# Shaping a nanobody against the DinI-like protein of retron Ec67

This site on the DinI-like protein of Escherichia coli retron Ec67 posed a mixed chemical problem. Hydrophobic side chains from strands and a helix lay beside polar loops and charged groups, so a binder had to cover greasy surface while compensating any polar atoms it stripped of water.

Target sequence: MRIEIMIDKEQKISQSTLDALESELYRNLRPLYPKTVIRIRKGSSNGVELTGLQLDEERKQVMKIMQKVWEDDSWLH

Starting nanobody: EVQLVESGGGLVQPGRSLTLSCAASGFSVLFTKMGWYRQAPGKQRELVAAIYKRKIEYADSVKGRFTISRDNAKNSIYLQMNSLRPEDTALYYCAAYSDPGSDIPDYWGQGTQVTVSS

This is the structural model for those sequences.
């Protein structure tokens, strides 16, 4: 599974925060999807693309995990 | 291209409920501060509700009656409006912020009309 995330530069999220997000996503996803690769970059809009999943239920599960990680403040400094 | 498309407005009697929907395209709702605004005739556009991560904000006039929510799978936000009053009559806009720390949205939908009348 591959996850491509773009974060709008106007959000003003530090690189250290994005690195922490990446680490937390790996920690939550690799137990279920061991070959997960995540790429987070800054760009002109907020975006997410999931590839390498064949079932809708898998896509829904991954999206829910991403939402929980994004919304959970405990991994931020 | 960023687009925000509102739907679900209509004419309802006081005390009834409506659900507004906003379908977003061109960006991910998951990572974006989103809001609902409204504008009554002759008045300025005012914030109704906003959502970013787990943080939700409501105008005092709608607290306890309106609920903003997000469905990331549909890339959409919603406004559940309960116990509607005539003063809730307005054009309701979906909005998106490029900077979640800003009080001014960068993107707007076309609006959906809500009319509460006997």
């Amino acid at each position: 599974m591959r996850i491509e995330i773009m974060i709008d530069k106007e959000q003003k999220i530090s690189q250290s925060t994005l690195d922490a997000l990446e680490s937390e996503l790996y920690r939550n996803l690799r137990p279920l999807y061991p070959k997960t690769v995540i790429r987070i970059r800054k760009g002109s809009s907020n975006g997410v693309e999931l590839t390498g999943l064949q079932l809708d239920e898998e896509r829904k599960q991954v999206m829910k995990i991403m939402q929980k990680v994004w919304e959970d403040d405990s991994w931020l400094h | 291209e960023v687009q925000l498309v509102e739907s679900g407005g209509g004419l309802v009697q006081p005390g009834r409920s409506l659900t507004l929907s906003c379908a977003a395209s061109g960006f991910s709702v998951l990572f974006t501060k989103m809001g609902w605004y409204r504008q009554a005739p002759g008045k300025q556009r005012e914030l109704v509700a906003a959502i970013y991560k787990r943080k939700i904000e409501y105008a005092d006039s709608v607290k306890g009656r309106f609920t903003i929510s997000r469905d990331n799978a549909k890339n959409s936000i919603y406004l559940q409006m309960n116990s509607l009053r005539p003063e809730d009559t307005a054009l309701y806009y979906c909005a998106a912020y490029s900077d979640p720390g800003s009080d001014i949205p960068d993107y707007w939908g076309q609006g959906t009309q809500v009319t509460v009348s006997s």

All structures and binding effects here were computed, and experiments might tell a different story. Residues are numbered sequentially along each chain, with no antibody numbering scheme. Each design was made from the current lead, initially the starting nanobody.

## Lysine 55 to glutamate

The binder's Lys55, in CDR2, had no steady contact with the target. Reversing its charge was predicted to do essentially nothing to binding, and the substitution was dropped. Glutamate found no partner either, which probably explained the indifference.

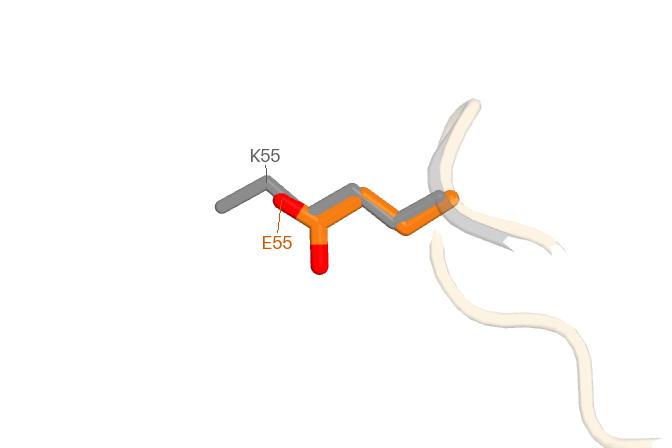
Lysine 55 to glutamate, with the old side chain gray and the new one orange; target residues, blue in other close-ups, are too distant to appear. Here and below, any dashes link polar atoms that lie close in one sampled model; some don't hold up in repeat predictions, and the text doesn't count them.

## Arginine 54 to lysine

The binder's Arg54 lay against target Glu71 and hydrogen-bonded to its backbone. With lysine there, the nanobody was expected to bind much as before, so the current lead stood. Lysine lost the hydrogen bond but touched both Glu71 and Asp72 of the target, apparently an even trade.

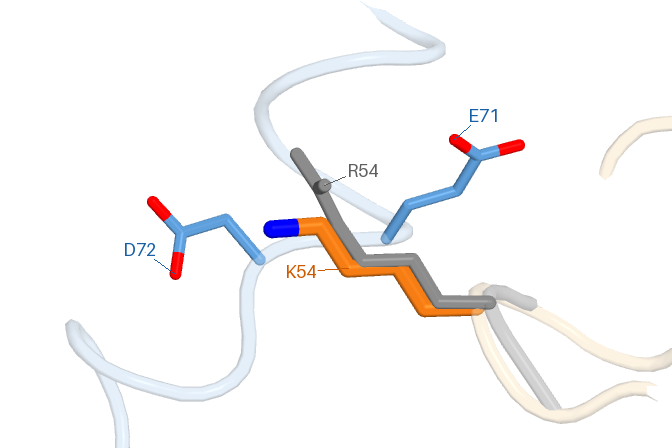
Arginine 54 to lysine, beside target Glu71 and Asp72.

## Phenylalanine 31 to tryptophan

In CDR1, Phe31 nestled among target Ile5, Ile7, Asn46, Val48 and Trp70, its backbone hydrogen-bonded to Gln11. Tryptophan weakened predicted binding and was discarded.

The larger ring reached target Leu21, Gly47 and Met66, but elsewhere the binder's Tyr52 left target Trp70, and its Asn72 lost a hydrogen bond to target Gln67. Accommodating the indole may have disturbed the surrounding interface.

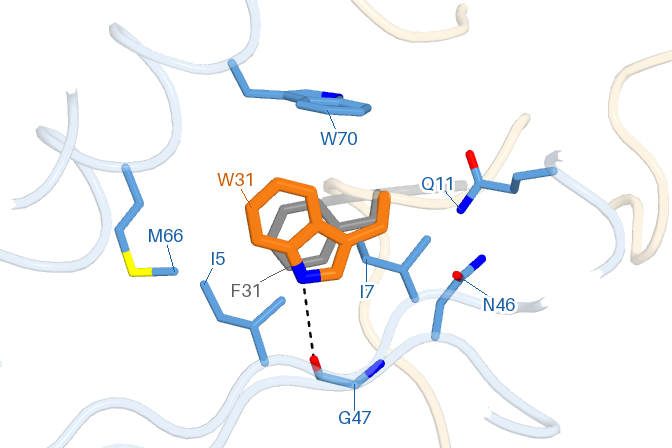
Phenylalanine 31 to tryptophan, among target Ile5, Ile7, Gln11, Asn46, Gly47, Met66 and Trp70.

## Phenylalanine 31 to histidine

Histidine next replaced the same phenylalanine in its largely hydrophobic pocket. According to the prediction, this made the binder far worse at holding the target, and Phe31 stayed. The nanobody could no longer be placed reliably; a smaller, polar ring plausibly made a poor partner for the target's isoleucines.

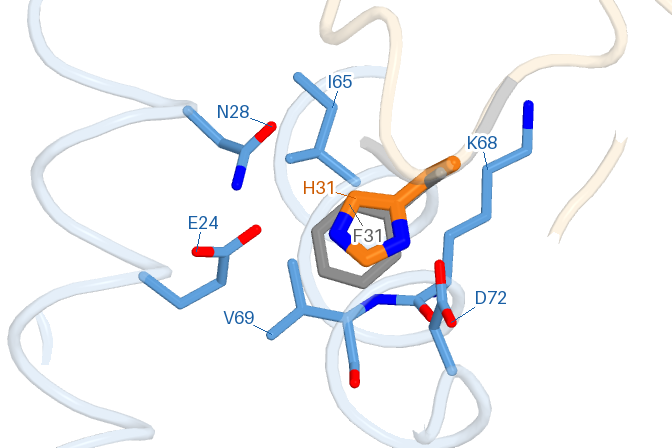
Phenylalanine 31 to histidine, with the old binder overlaid on the new pose near target Glu24, Asn28, Ile65, Lys68, Val69 and Asp72.

## Arginine 54 to asparagine

This design exchanged the binder's Arg54, with its hold on target Glu71, for a short, neutral amide. The predicted call was enhanced binding, and it became the current lead.

Asn54 still touched Glu71 and hydrogen-bonded to target Asp73, while framework Arg70 and Asn72 formed new hydrogen bonds to target Gln67 and Met63, respectively. A shorter side chain may have let the binder settle differently against the helix. The Asp73 bond did not persist in later models, making it a doubtful explanation.

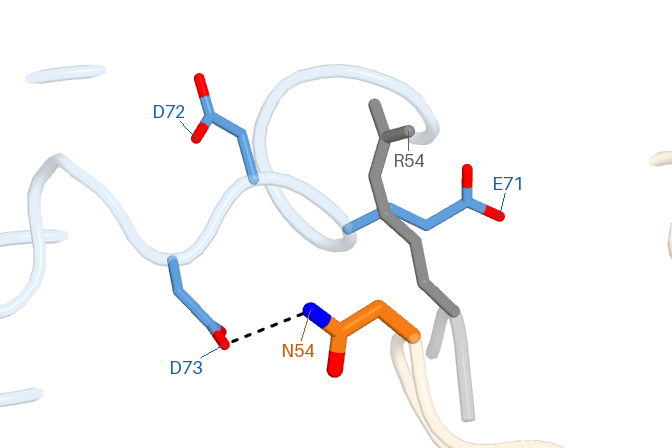
Arginine 54 to asparagine, beside target Glu71, Asp72 and Asp73.

## Serine 28 to leucine

Ser28 of CDR1 paired backbone to backbone with target Asn46 and rested against Gly47. Once leucine was in place, the binder was predicted to bind far more loosely, and serine was retained. No trustworthy pose emerged to show why, though a branched hydrocarbon may have been ill suited to this polar backbone edge.

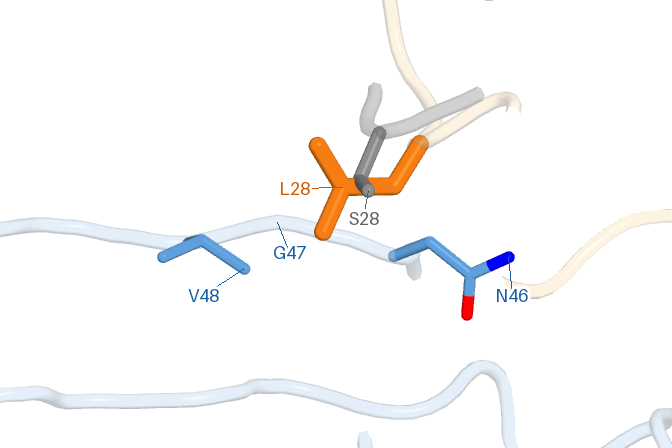
Serine 28 to leucine, near target Asn46, Gly47 and Val48.

## Serine 98 to arginine

In CDR3, Ser98 only grazed target Asp8, Glu10 and Gln11. Arginine improved predicted binding and joined Asn54 in the current lead.

Arg98 formed a salt bridge with target Asp8, lay along Glu10 and hydrogen-bonded to the backbone of Ser44, while its own backbone paired with that of Gln11. Its length and positive charge seemed to suit an acidic patch that serine had scarcely reached.

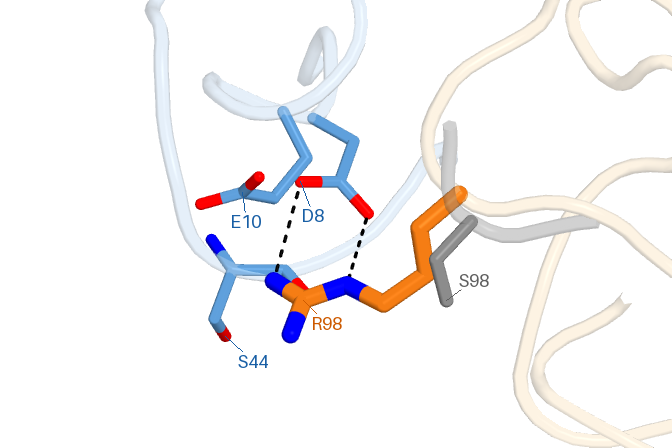
Serine 98 to arginine, with target Asp8, Glu10 and Ser44.

## Aspartate 99 to asparagine

The binder's Asp99 formed a salt bridge with target Lys12. By the prediction, asparagine left the binder no better or worse at holding the target, and it was not adopted. Asn99 merely brushed target Glu10 and Lys12, suggesting that the bridge had been worth little, as is common for exposed ion pairs.

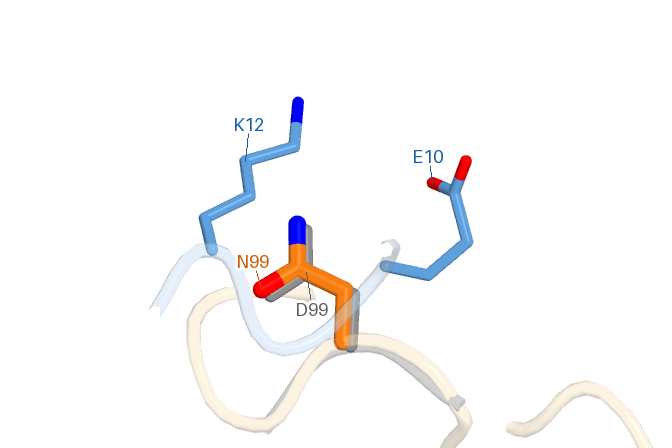
Aspartate 99 to asparagine, near target Glu10 and Lys12.

## Glycine 26 to glutamine

Gly26 of CDR1 had no lasting partner on the target. For glutamine, the predicted call was no appreciable change in binding, so glycine remained. The added side chain also failed to engage the target, consistent with a position outside the interface.

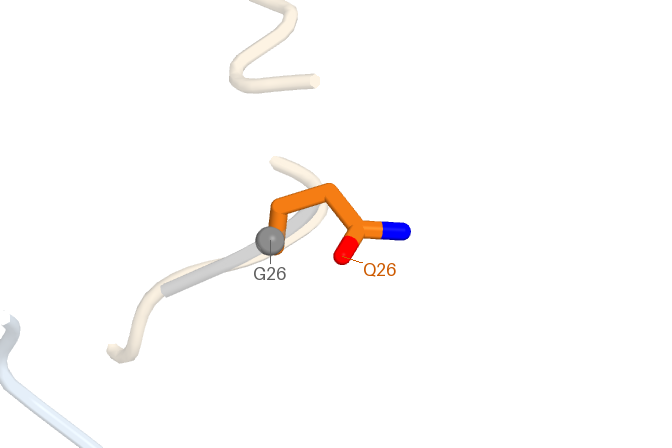
Glycine 26 to glutamine, with no target residue near enough to draw.

## Asparagine 54 to arginine, arginine 98 to serine, proline 100 to serine and glycine 101 to aspartate

In the current lead, Asn54 touched target Glu71, Arg98 bridged to target Asp8, Pro100 leaned on target Gln11, and Gly101 was free. With all four substitutions, the binder was expected to bind far more loosely, and none was kept.

Arg54 gained salt bridges to target Asp72 and Asp73, and Asp101 met target Lys12. Ser98, however, kept only the Glu10 contact, and Ser100 hardly reached Gln11. Weaker CDR3 anchoring was a likely cause, although no substitution was isolated.

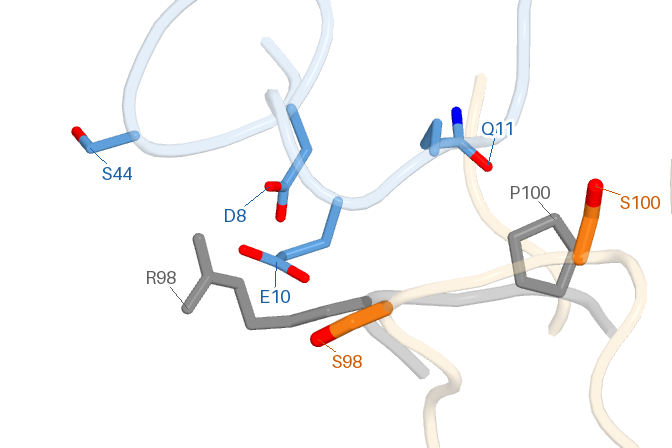
Arginine 98 to serine and proline 100 to serine, with target Asp8, Glu10, Gln11 and Ser44.

## Threonine 32 to serine, asparagine 54 to arginine, arginine 98 to serine and proline 100 to serine

Here the substitutions at binder positions 54, 98 and 100 recurred, along with serine for Thr32, which hydrogen-bonded to target Asn46. The combination greatly weakened predicted binding and was set aside.

Ser32 preserved that bond, Arg54 held target Glu71, and Ser100 hydrogen-bonded to target Gln11. The CDR3 salt bridges to target Asp8 and Lys12 disappeared, again casting suspicion on that loop.

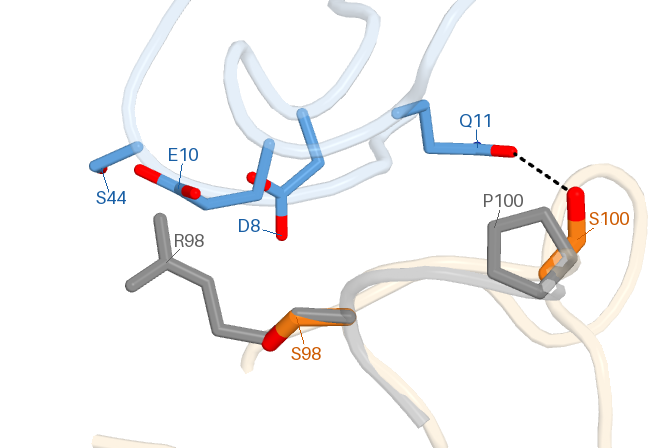
Arginine 98 to serine and proline 100 to serine, beside target Asp8, Glu10, Gln11 and Ser44.

## Phenylalanine 27 to threonine, serine 28 to glutamine, isoleucine 56 to leucine and aspartate 99 to asparagine

The binder's Phe27 skimmed target Asn46, Ser28 paired with that residue's backbone, Ile56 had no steady contact, and Asp99 bridged to target Lys12. According to the prediction, these substitutions made the binder slightly better at holding the target, and all four entered the current lead.

Gln28 kept the backbone pairing and extended to target Val48. Thr27 and Leu56 added no contacts, and Asn99 gave up the bridge. Glutamine's reach may have helped, but the small gain could only be credited to the group.

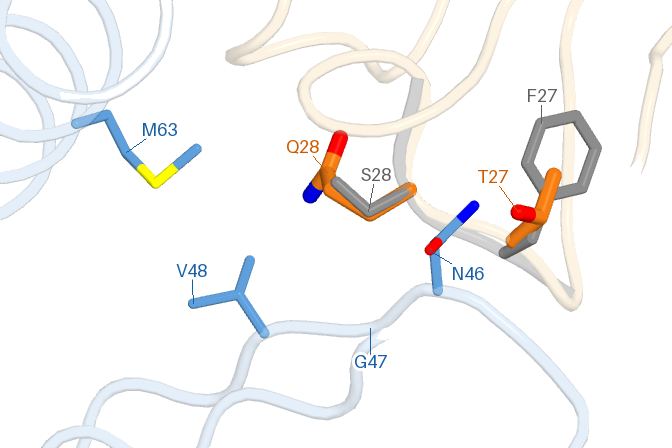
Serine 28 to glutamine and phenylalanine 27 to threonine, with target Asn46, Gly47, Val48 and Met63.

## Threonine 27 to phenylalanine, glutamine 28 to serine, arginine 98 to serine and asparagine 99 to aspartate

The binder's Thr27 and Asn99 made only glancing contacts, whereas Gln28 reached target Val48 and Arg98 engaged target Asp8 and Ser44. On reverting all four, the predicted call was sharply reduced binding, so the current lead stood.

Asp99 regained target Lys12, but those side-chain contacts with Val48, Asp8 and Ser44 were gone. Since the other three reversions undid parts of an only slight gain, losing Arg98 was probably the main cost.

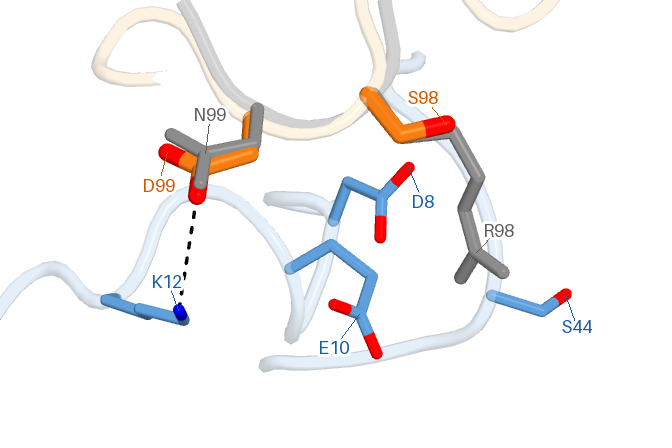
Arginine 98 to serine and asparagine 99 to aspartate, with target Asp8, Glu10, Lys12 and Ser44.

## Glutamine 28 to serine, asparagine 54 to arginine, arginine 98 to serine and asparagine 99 to aspartate

This design repeated the reversions at binder positions 28, 98 and 99 and also replaced Asn54, by now only lightly touching target Glu71. With these in place, the modelled binder held far more loosely, and they were rejected.

Arg54 and Asp99 formed salt bridges with target Glu71 and Lys12, respectively, and Ser98 hydrogen-bonded to target Asp8. Ion pairs elsewhere apparently could not replace what Arg98 had supplied, though the other substitutions may have contributed.

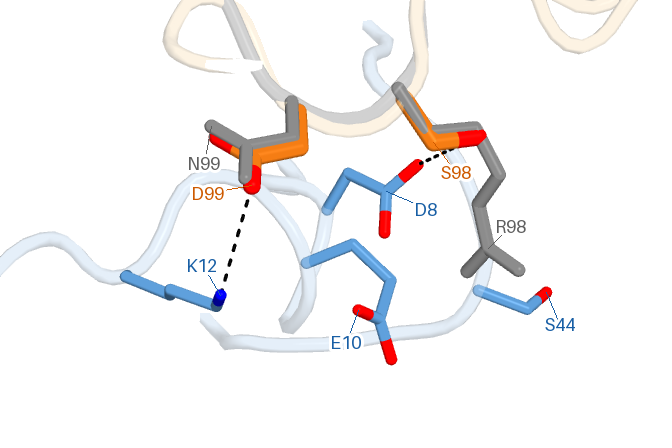
Arginine 98 to serine and asparagine 99 to aspartate, beside target Asp8, Glu10, Lys12 and Ser44.

## Glutamine 28 to asparagine

The binder's Gln28 paired with the backbone of target Asn46 and lay over Gly47 and Val48. Shortening it to asparagine had no real effect on predicted binding, and glutamine stayed. Asn28 preserved those contacts. Because asparagine resembles leucine in size, its acceptance suggested that polarity mattered more than bulk here.

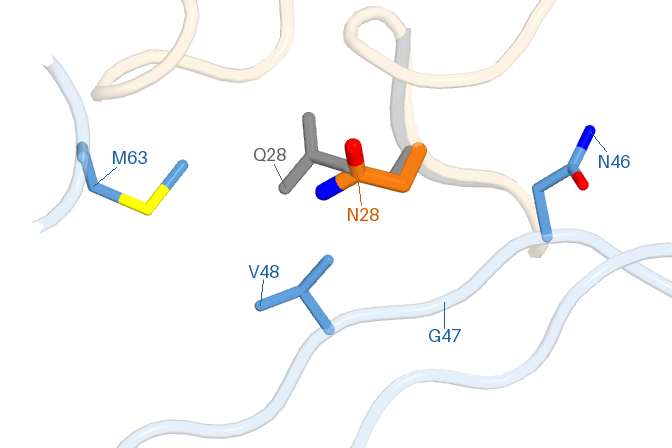
Glutamine 28 to asparagine, with target Asn46, Gly47, Val48 and Met63.

## Threonine 27 to histidine, tyrosine 52 to threonine, lysine 53 to histidine and arginine 98 to aspartate

The binder's Tyr52 and Lys53 both rested on target Trp70 and also contacted Gln11 and Glu71, respectively. Its Thr27 grazed target Asn46, and Arg98 bridged to target Asp8. The prediction made this design far worse at holding the target, and it was abandoned.

Its pose was too uncertain to interpret. Aspartate could have been repelled by the acidic patch, and shorter CDR2 side chains could have uncovered Trp70, but these effects were not separable.

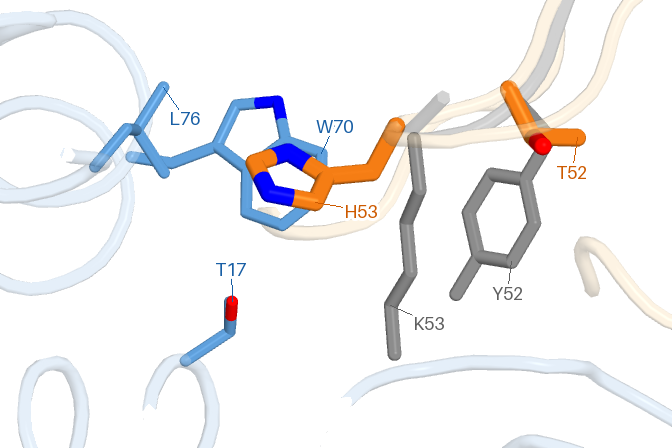
Lysine 53 to histidine and tyrosine 52 to threonine, with the old binder overlaid on the new pose near target Thr17, Trp70 and Leu76.

## What the target asked of a binder

The best design carried Thr27, Gln28, Asn54, Leu56, Arg98 and Asn99. It was predicted to bind far better than the starting nanobody, with a confidently modelled interface.

Final sequence: EVQLVESGGGLVQPGRSLTLSCAASGTQVLFTKMGWYRQAPGKQRELVAAIYKNKLEYADSVKGRFTISRDNAKNSIYLQMNSLRPEDTALYYCAAYRNPGSDIPDYWGQGTQVTVSS

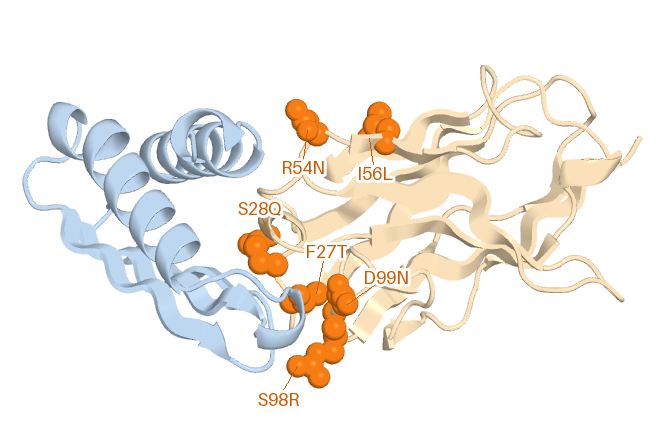
The final complex, with the target pale blue, the binder pale orange and side chains that differ from the start as orange spheres.

The predictions favored a hydrophobic center with well-placed polar edges. Phenylalanine at binder position 31 suited the pocket formed by target Ile5, Ile7 and Trp70. Arginine at 98 offered the reach and charge for target Asp8 and Ser44. Position 28 accepted serine, asparagine or glutamine while pairing with the backbone of target Asn46, and position 54 preferred a short amide to a long cation, despite its acidic neighbors.

Around these, the binder's Leu30, Tyr52 and Lys53 covered target Trp70, while its Thr32, Arg70, Asn72 and Pro100 met target Asn46, Glu71, Gln67 and Gln11, respectively. None of those binder residues was tested alone.

The predictions argued against a larger or more polar ring at 31, leucine at 28, and combinations that removed Arg98. They offered little reward for changing position 26 or 55, or for preserving the salt bridge to target Lys12.